Researcher: The target is a carrier domain-containing protein from unclassified Acidobacteriota, and the binder is an antibody Fv.

Target sequence: MSGADGIDARILAFVLERFPFARQRRVAREDSLLESGIVDSLGVLELVEFLERTFGVSVTEEDLLPENFDSIRRMAEMVDRKVAGRQPAGDV

Starting design: VH: EVQLLESGGGLVQPGGSLRLSCAASGFLYNRLSMNWVRQAPGKGLEWVSSIDPFLDKTYYADSVKGRFTISRDNSKNTLYLQMNSLRAEDTAVYYCAGLLVRMRGFVWGQGTTVTVSS VL: DIQMTQSPSSLSASVGDRVTITCRSSQRGRMYINWYQQKPGKAPKLLIFVPSRLQSGVPSRFRGSGSETDFTLTISGLQPEDSATYYCQQLRHGQLTFGGGTKVEIK

A model of the two together, with the target as the first chain:
Amino acid sequence: MSGADGIDARILAFVLERFPFARQRRVAREDSLLESGIVDSLGVLELVEFLERTFGVSVTEEDLLPENFDSIRRMAEMVDRKVAGRQPAGDV
Amino acid sequence: EVQLLESGGGLVQPGGSLRLSCAASGFLYNRLSMNWVRQAPGKGLEWVSSIDPFLDKTYYADSVKGRFTISRDNSKNTLYLQMNSLRAEDTAVYYCAGLLVRMRGFVWGQGTTVTVSS
Amino acid sequence: DIQMTQSPSSLSASVGDRVTITCRSSQRGRMYINWYQQKPGKAPKLLIFVPSRLQSGVPSRFRGSGSETDFTLTISGLQPEDSATYYCQQLRHGQLTFGGGTKVEIK
């Protein structure tokens, strides 16, 4: 079973590739992406596209809360809850 | 489909004030940035102001800073632009645009016209 | 601040032609570039949202490309309904910066 570590690692790789200031600051899994200004609303939308495509989950307006996107760990926890509690997008 | 509708435009003298509104219709619980963009007659698109709830910040173009104030009322699903000390160069069609997950991009309103003239 | 230099300012082409519109950013580094189509009296319509995703309902003849500071919108097989003004747009740090626009006319 792919655990939170696998999810975390994939999110971290995407963040470091797509957000230049994340790489510059060498962000870790627990570091704030919002307080640092690394991620804004456009960044959140790009992250949503990545998460849905990569993990087969659905991210809705109700999920768009700062606490869900503030760090790589927070996003991984959100993804993990959606995988555990919902039908995967795989039968699309 | 989600739609945005601007209102509050009109004719006003230089130095006057107007408040523009942008009301969402449909099931819009937008938690991402909302923006005002304007277009003067025969000219291109010009960004005016943005509000970003994730960064908890507002932003203004230099041409309007200190005169315009962006705000939103989430209970009414409405974005506002308070425009003070209006100048002739503020004459334009004003669009609101919202960044939406469901639309995978920006949704635009149809615009409201502001004319600043003696 | 970021400046977006868009060229050409206008072009005239025939149905079936391939046209290319260029947008250059004044800043280096990775940029989010969106492309819009606007017809007279209408609000802009988003064609391409970064990272190169065509919006739903946008014909596949529209293609965005580019990197760093140079970006292009290509229309392959120009159609009469493509007569419009096209804008590039960059979003960075809460600021939306538009190019000056490219008016595309059908001969």

How does this design sit on the target?

Modeller: All structures and binding effects here are computed, not measured. Numbering is sequential along each chain, not an antibody scheme, and residues not marked heavy or light are the target's.

The Fv sits over the helix beginning at S41, which hydrogen-bonds to heavy D52 and the heavy S33 backbone. Heavy L99 and light Y32, F49 and L91 surround L42. Heavy L32 and F54 cover V44 and L64, while heavy V101 meets L45, V48 and L64. Along the helix's acidic stretch, light Y32 hydrogen-bonds to E46, light R53 pairs with E49, and heavy R104 with E52. This design is the reference until a variant outperforms it.

Researcher: What happens with heavy V101W and light Y32L/F49L?

Modeller: The variant underperforms in silico. In CDR-H3, the tryptophan leaves L45 and V48 for V59, T60 and E61. Light L32 has no hydroxyl to offer E46, and light L49 loses hold of L42 and L45. Thinner coverage of the helix probably accounts for the decline.

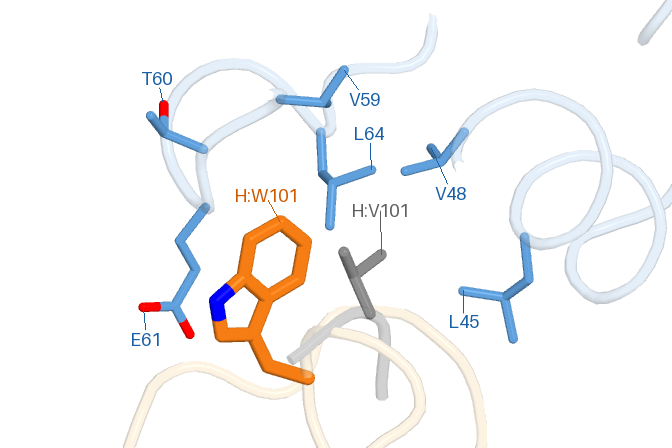
Heavy V101W near L45, V48 and E61, with the old side chain gray, the new one orange and target residues blue. The close-ups each come from a single predicted structure, whose polar contacts are dashed; the text counts only contacts that most of the models share.

Researcher: And heavy F54Y/L99I?

Modeller: Predicted affinity decreases sharply. Heavy Y54, in CDR-H2, hydrogen-bonds to the L64 backbone but gives up packing against L64, L65 and F69. Heavy I99 loses S41, as does the heavy S33 backbone. A hydroxyl may suit that hydrophobic patch poorly, though either substitution could be responsible.

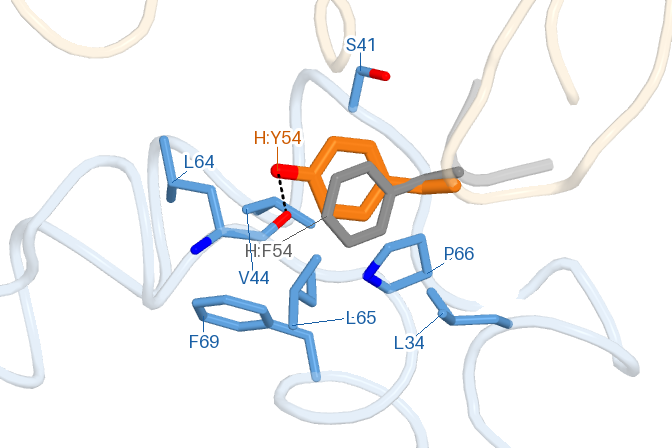
Heavy F54Y with target L64, L65 and F69.

Researcher: How does heavy V101R with light L91Y fare?

Modeller: Predicted affinity is about unchanged, so the reference stays. Heavy R101 trades V48 and L64 for an E52 salt bridge and a hydrogen bond to the V59 backbone, while heavy R104 loses its own bridge to E52. Light Y91 keeps L42 and adds D40. Gains and losses appear to cancel.

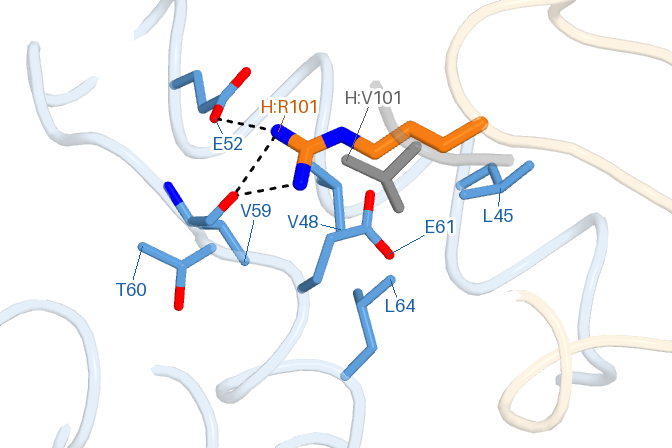
Heavy V101R with target L45, E52 and V59.

Researcher: What about heavy R31Y/D52M/R104K?

Modeller: It is a far poorer predicted binder. Heavy M52 rests against S41 without aspartate's hydrogen bonds, and the heavy S33 bond goes too. Heavy Y31 loses L64, and heavy K104 only grazes E49 instead of pairing with E52. Losing polar anchors at both ends of the helix is a plausible cause.

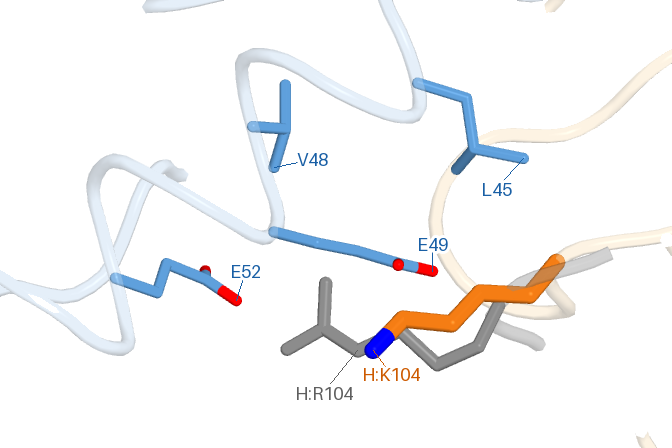
Heavy R104K with target E49 and E52.

Researcher: What does heavy L32Y/L55N do?

Modeller: Predicted affinity decreases. In CDR-H1, heavy Y32 hydrogen-bonds to E61, abandoning the leucine's place against S41, V44 and L64. Heavy N55 exchanges D40 for L34 and a bond to the V39 backbone. The pose shifts and heavy S33 releases S41, so the new polar contacts seem not to repay the disturbed fit.

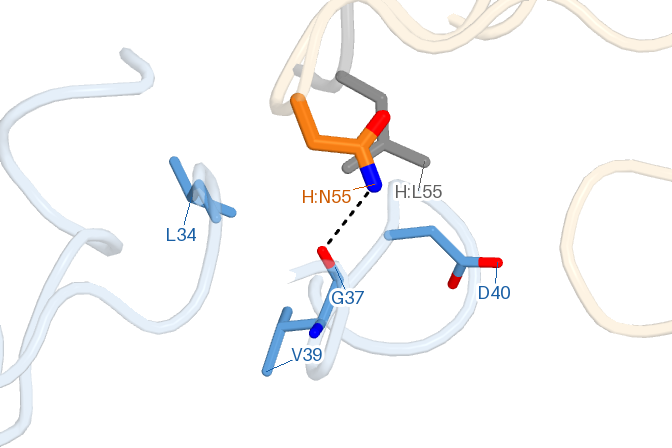
Heavy L55N with target L34, V39 and D40.

Researcher: And heavy L55F/V101T with light R92N?

Modeller: This is a poorer predicted binder. Heavy F55 spreads from D40 onto L34 and S41, but heavy S33 and D52 each lose a hydrogen bond to S41. The more polar heavy T101 drops V48, and light position 92 stays marginal. The new ring may crowd the serine's partners.

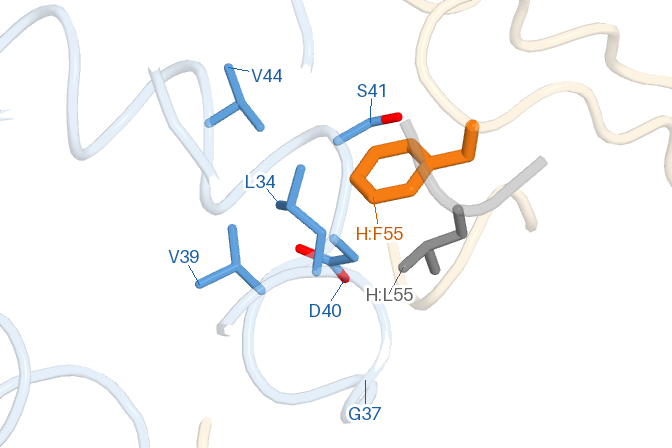
Heavy L55F with target L34, D40 and S41.

Researcher: What about heavy Y29S/F54L with light L91E?

Modeller: It outperforms the starting design in silico and becomes the reference. Heavy L54 keeps V44, L65 and P66 while shedding L34, L64 and F69. Heavy S29 gives up a faint touch on E61, against which heavy L28 now settles. Light E91, in CDR-L3, retains L42 but brings a like charge near D40. The contacts do not clearly explain the gain, and no substitution can be credited alone.

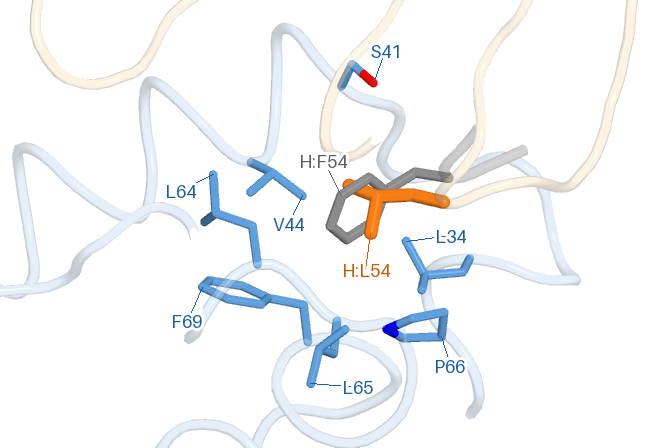
Heavy F54L with target V44, L65, P66 and F69.

Researcher: From that reference, what does heavy S33Y/V101I/F106L do?

Modeller: It underperforms badly in silico. Heavy Y33 loses the backbone bond to S41, neighbouring heavy R31 and L32 come off L64, and heavy L106 lacks the phenylalanine's contact with L42. Heavy I101 keeps the valine's partners, so suspicion falls more on added bulk beside S41 or lost cover on L42.

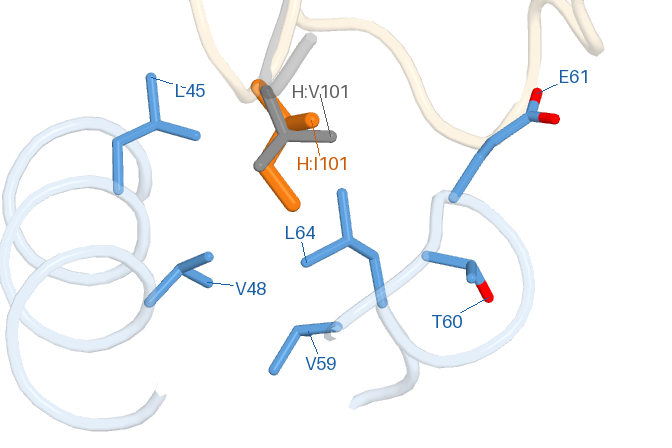
Heavy V101I with target L45, V48 and L64.

Researcher: And heavy L100H with light R92Q?

Modeller: Predicted affinity increases, and both substitutions carry forward into the reference. Heavy H100 only brushes L45, where the leucine brushed E61 too, and light position 92 has no stable contact before or after. However, heavy R102 now forms a salt bridge with E52 and a hydrogen bond to the V59 backbone. The benefit may be indirect, through the arrangement of CDR-H3.

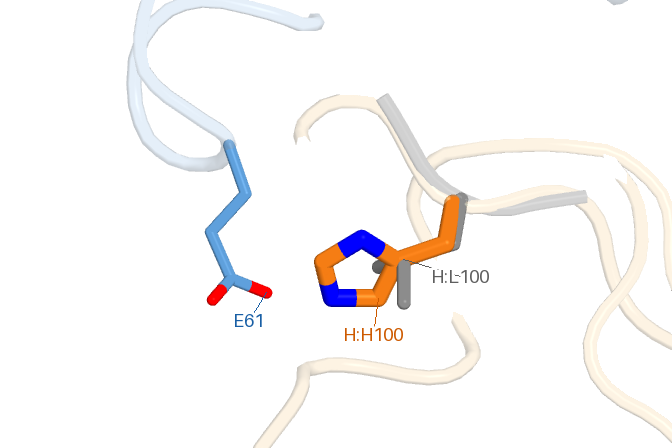
Heavy L100H with target E61.

Researcher: How does heavy N30G/P53L compare?

Modeller: It is a much poorer predicted binder. Heavy G30 gains only glancing contacts, and heavy L53 loses the proline's slight touch on S41 and P66. Nearby, heavy L28 releases E61 and heavy R31 releases L64. Adding glycine and removing proline both free the backbone, which may unsettle these loops despite a new salt bridge from heavy K57 to E35.

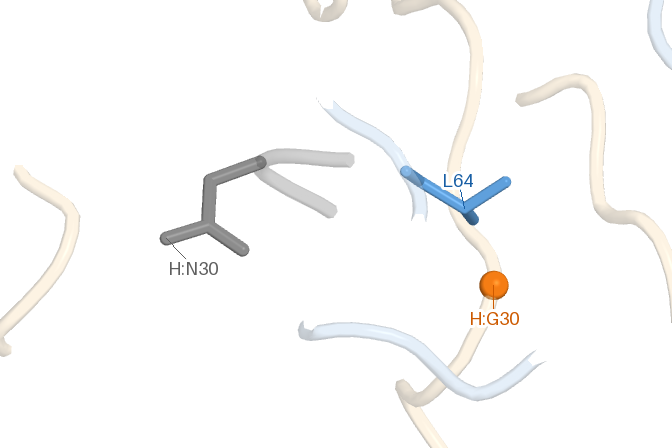
Heavy N30G with target L64, the old binder laid onto the new pose.

Researcher: What about heavy R104K with light H93N?

Modeller: The variant performs about equally in silico and is not kept. Heavy K104 loses packing on E49 but preserves the E52 salt bridge, and light N93 loses just a faint contact with F21. In this setting, lysine's positive charge seems an adequate replacement.

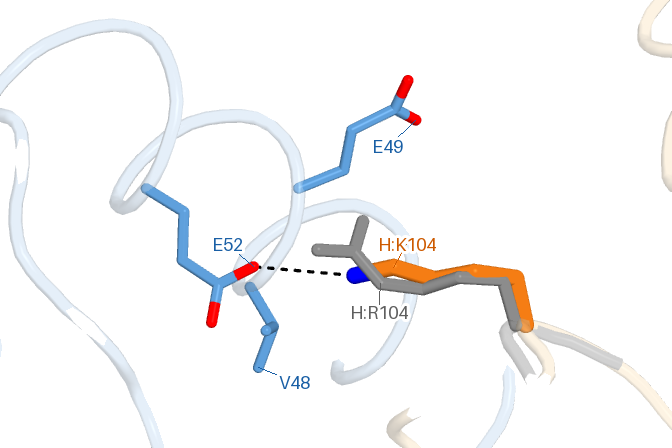
Heavy R104K with target V48, E49 and E52.

Researcher: And heavy R31V/R104N with light E91R?

Modeller: Predicted affinity decreases greatly. Heavy V31 loses the arginine's bond to the E61 backbone and its contacts with L64 and L65. The short, neutral heavy N104 loses E49 and E52. Light R91 removes the like charge near D40 and bonds to S41, but heavy S33 loses S41 and heavy L28 loses E61. Together, these losses probably dominate.

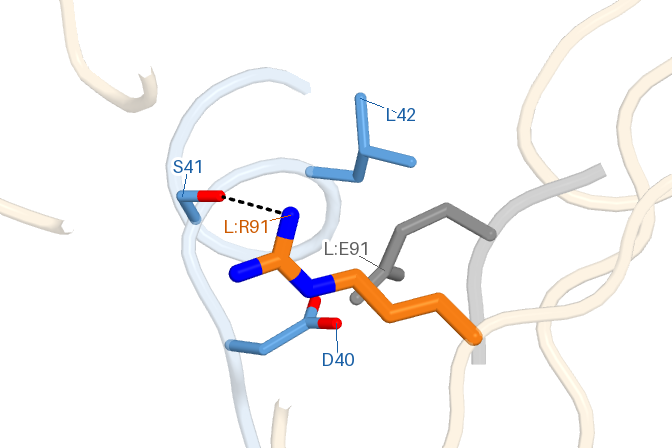
Light E91R with target D40, S41 and L42.

Researcher: What happens with heavy G105F and light Y32T?

Modeller: It underperforms by a wide margin in silico. No reliable pose emerges, so the new contacts are unknown. In the reference, heavy G105 lies just against L45, perhaps leaving no room for a ring, and threonine may be too short to replace light Y32 at L42 and E46.

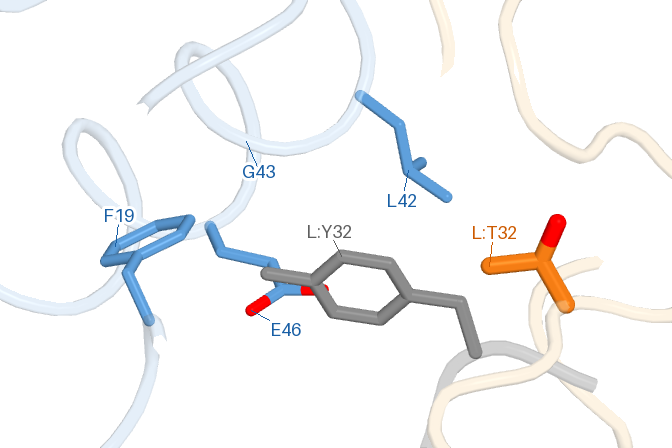
Light Y32T with target L42 and E46.

Researcher: What about heavy M103L with light M31D/Y32R?

Modeller: Predicted affinity holds roughly steady, and the reference stands. In CDR-L1, light R32 keeps L42 and replaces the tyrosine's hydrogen bond with salt bridges to D40 and E46. Light D31 skims R18, while heavy position 103 remains without a stable partner. Arginine seemingly offers a comparable mix of packing and polar reach.

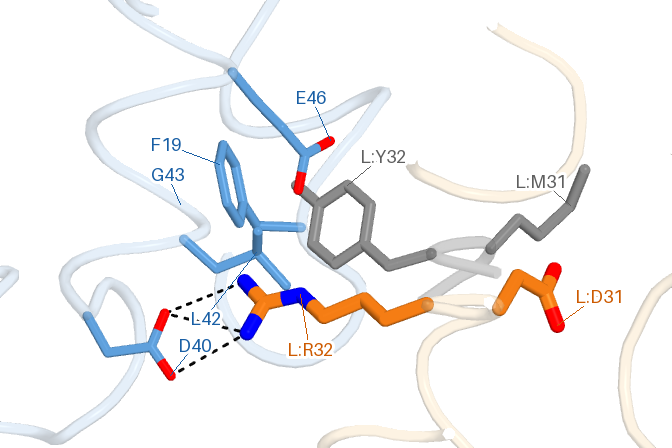
Light M31D/Y32R with target D40, L42 and E46.

Researcher: And heavy R104M with light F49M/E91D?

Modeller: It is a similar predicted binder and is not adopted. Heavy M104 gives up the E52 salt bridge and lies against L45 and E49. Light M49, in the framework, still covers L42 and L45, and light D91 keeps L42 while remaining near D40. Charge at heavy position 104 therefore looks dispensable here, possibly because heavy R102 also serves E52.

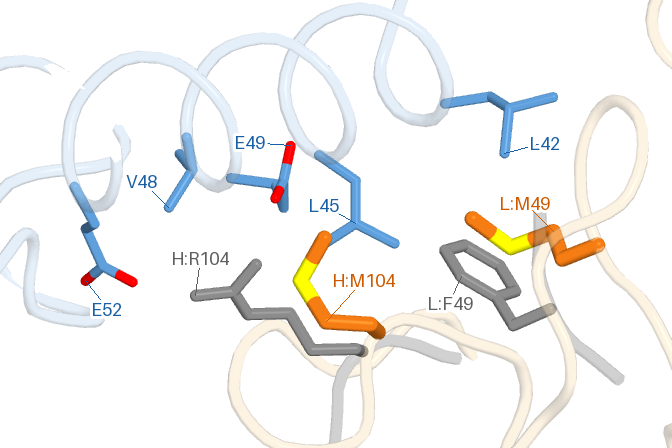
Heavy R104M and light F49M with target L42, L45, E49 and E52.

Researcher: How does heavy P53Y/R102L with light F49I fare?

Modeller: There is a large decrease in predicted affinity. Heavy L102 cannot reproduce the arginine's bonds to E52 and V59, heavy Y53 finds no lasting contact, and light I49 keeps L42 but loses L45. Heavy L28 and S33 also lose their backbone bonds. The damage is too widespread to assign to one substitution.

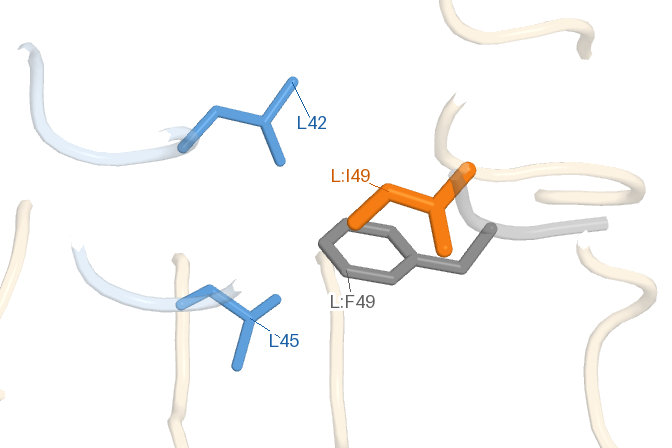
Light F49I with target L42 and L45.

Researcher: What does heavy D52Q with light G29Y/P51G do?

Modeller: The result is a far poorer predicted binder, which the contacts do little to explain. Heavy Q52 keeps the hydrogen bonds to S41, losing only packing. Light Y29 trades a faint touch on P20 for F21 and a bond to the G37 backbone, and light position 51 stays off the target. Replacing a glycine and a proline might alter loop shape.

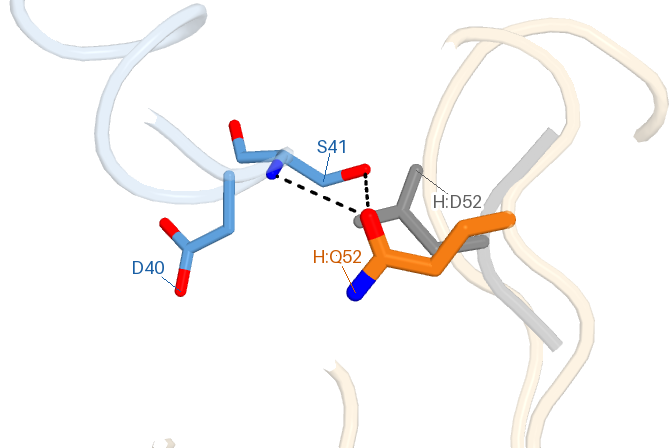
Heavy D52Q with target D40 and S41.

Researcher: And light Y32R/Q95I?

Modeller: It roughly matches the reference in silico and is not carried forward. Light R32 forms a salt bridge with E46 in place of the tyrosine's hydrogen bond, this time without packing on L42. Light position 95 makes no stable contact either way. The charge pairing may offset the lost packing.

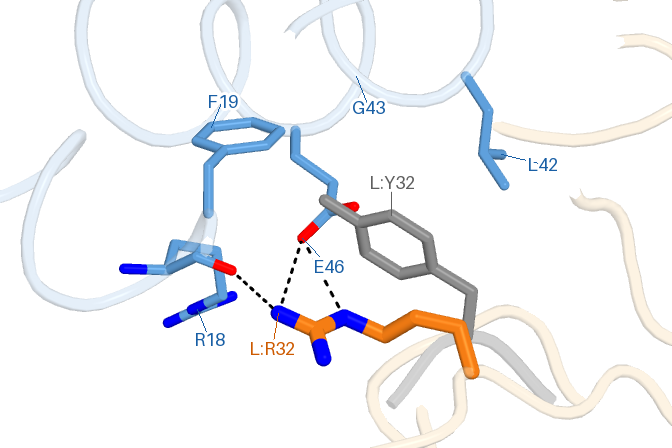
Light Y32R with target L42 and E46.

Researcher: Which design is best overall?

Modeller: The one carrying heavy Y29S/F54L/L100H and light L91E/R92Q. It is a far better predicted binder than the start, with a confidently modelled interface.

Final design: VH: EVQLLESGGGLVQPGGSLRLSCAASGFLSNRLSMNWVRQAPGKGLEWVSSIDPLLDKTYYADSVKGRFTISRDNSKNTLYLQMNSLRAEDTAVYYCAGLHVRMRGFVWGQGTTVTVSS VL: DIQMTQSPSSLSASVGDRVTITCRSSQRGRMYINWYQQKPGKAPKLLIFVPSRLQSGVPSRFRGSGSETDFTLTISGLQPEDSATYYCQQEQHGQLTFGGGTKVEIK

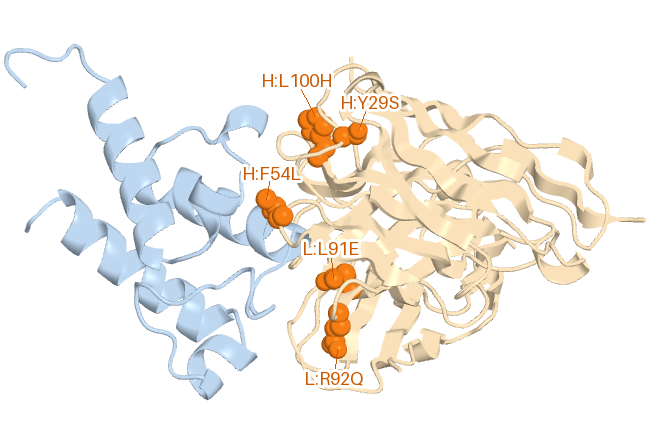
The whole final complex, target pale blue and binder pale orange, with side chains that differ from the start as orange spheres.

Researcher: So what does this target want from a binder?

Modeller: Since substitutions come in groups, preferences at single positions are inferences. The predictions favor a compact hydrogen-bonding site for S41, built from heavy S33 and D52. Every variant seen to lose the heavy S33 bond underperforms in silico.

Around that site, they favor moderately sized hydrophobic side chains. Heavy L32, L54 and V101 cover the surface formed by V44, L45, V48 and L64 through P66, and heavy L99 covers L42. Light position 49 reaches both L42 and L45 with phenylalanine or methionine.

For the acidic edge, they favor long hydrogen-bond donors: tyrosine or arginine at light position 32 for E46, and heavy R102 for E52 and the V59 backbone. Heavy R31 and the heavy L28 backbone hold E61. With heavy R102 engaged, heavy position 104 tolerates lysine or methionine.

The predictions argue against bulky rings beside S41, tyrosine at heavy positions 32 and 54, and replacing likely loop-shaping residues such as heavy P53 and G105. New contacts at the rim generally do not compensate for disturbing the fit around S41.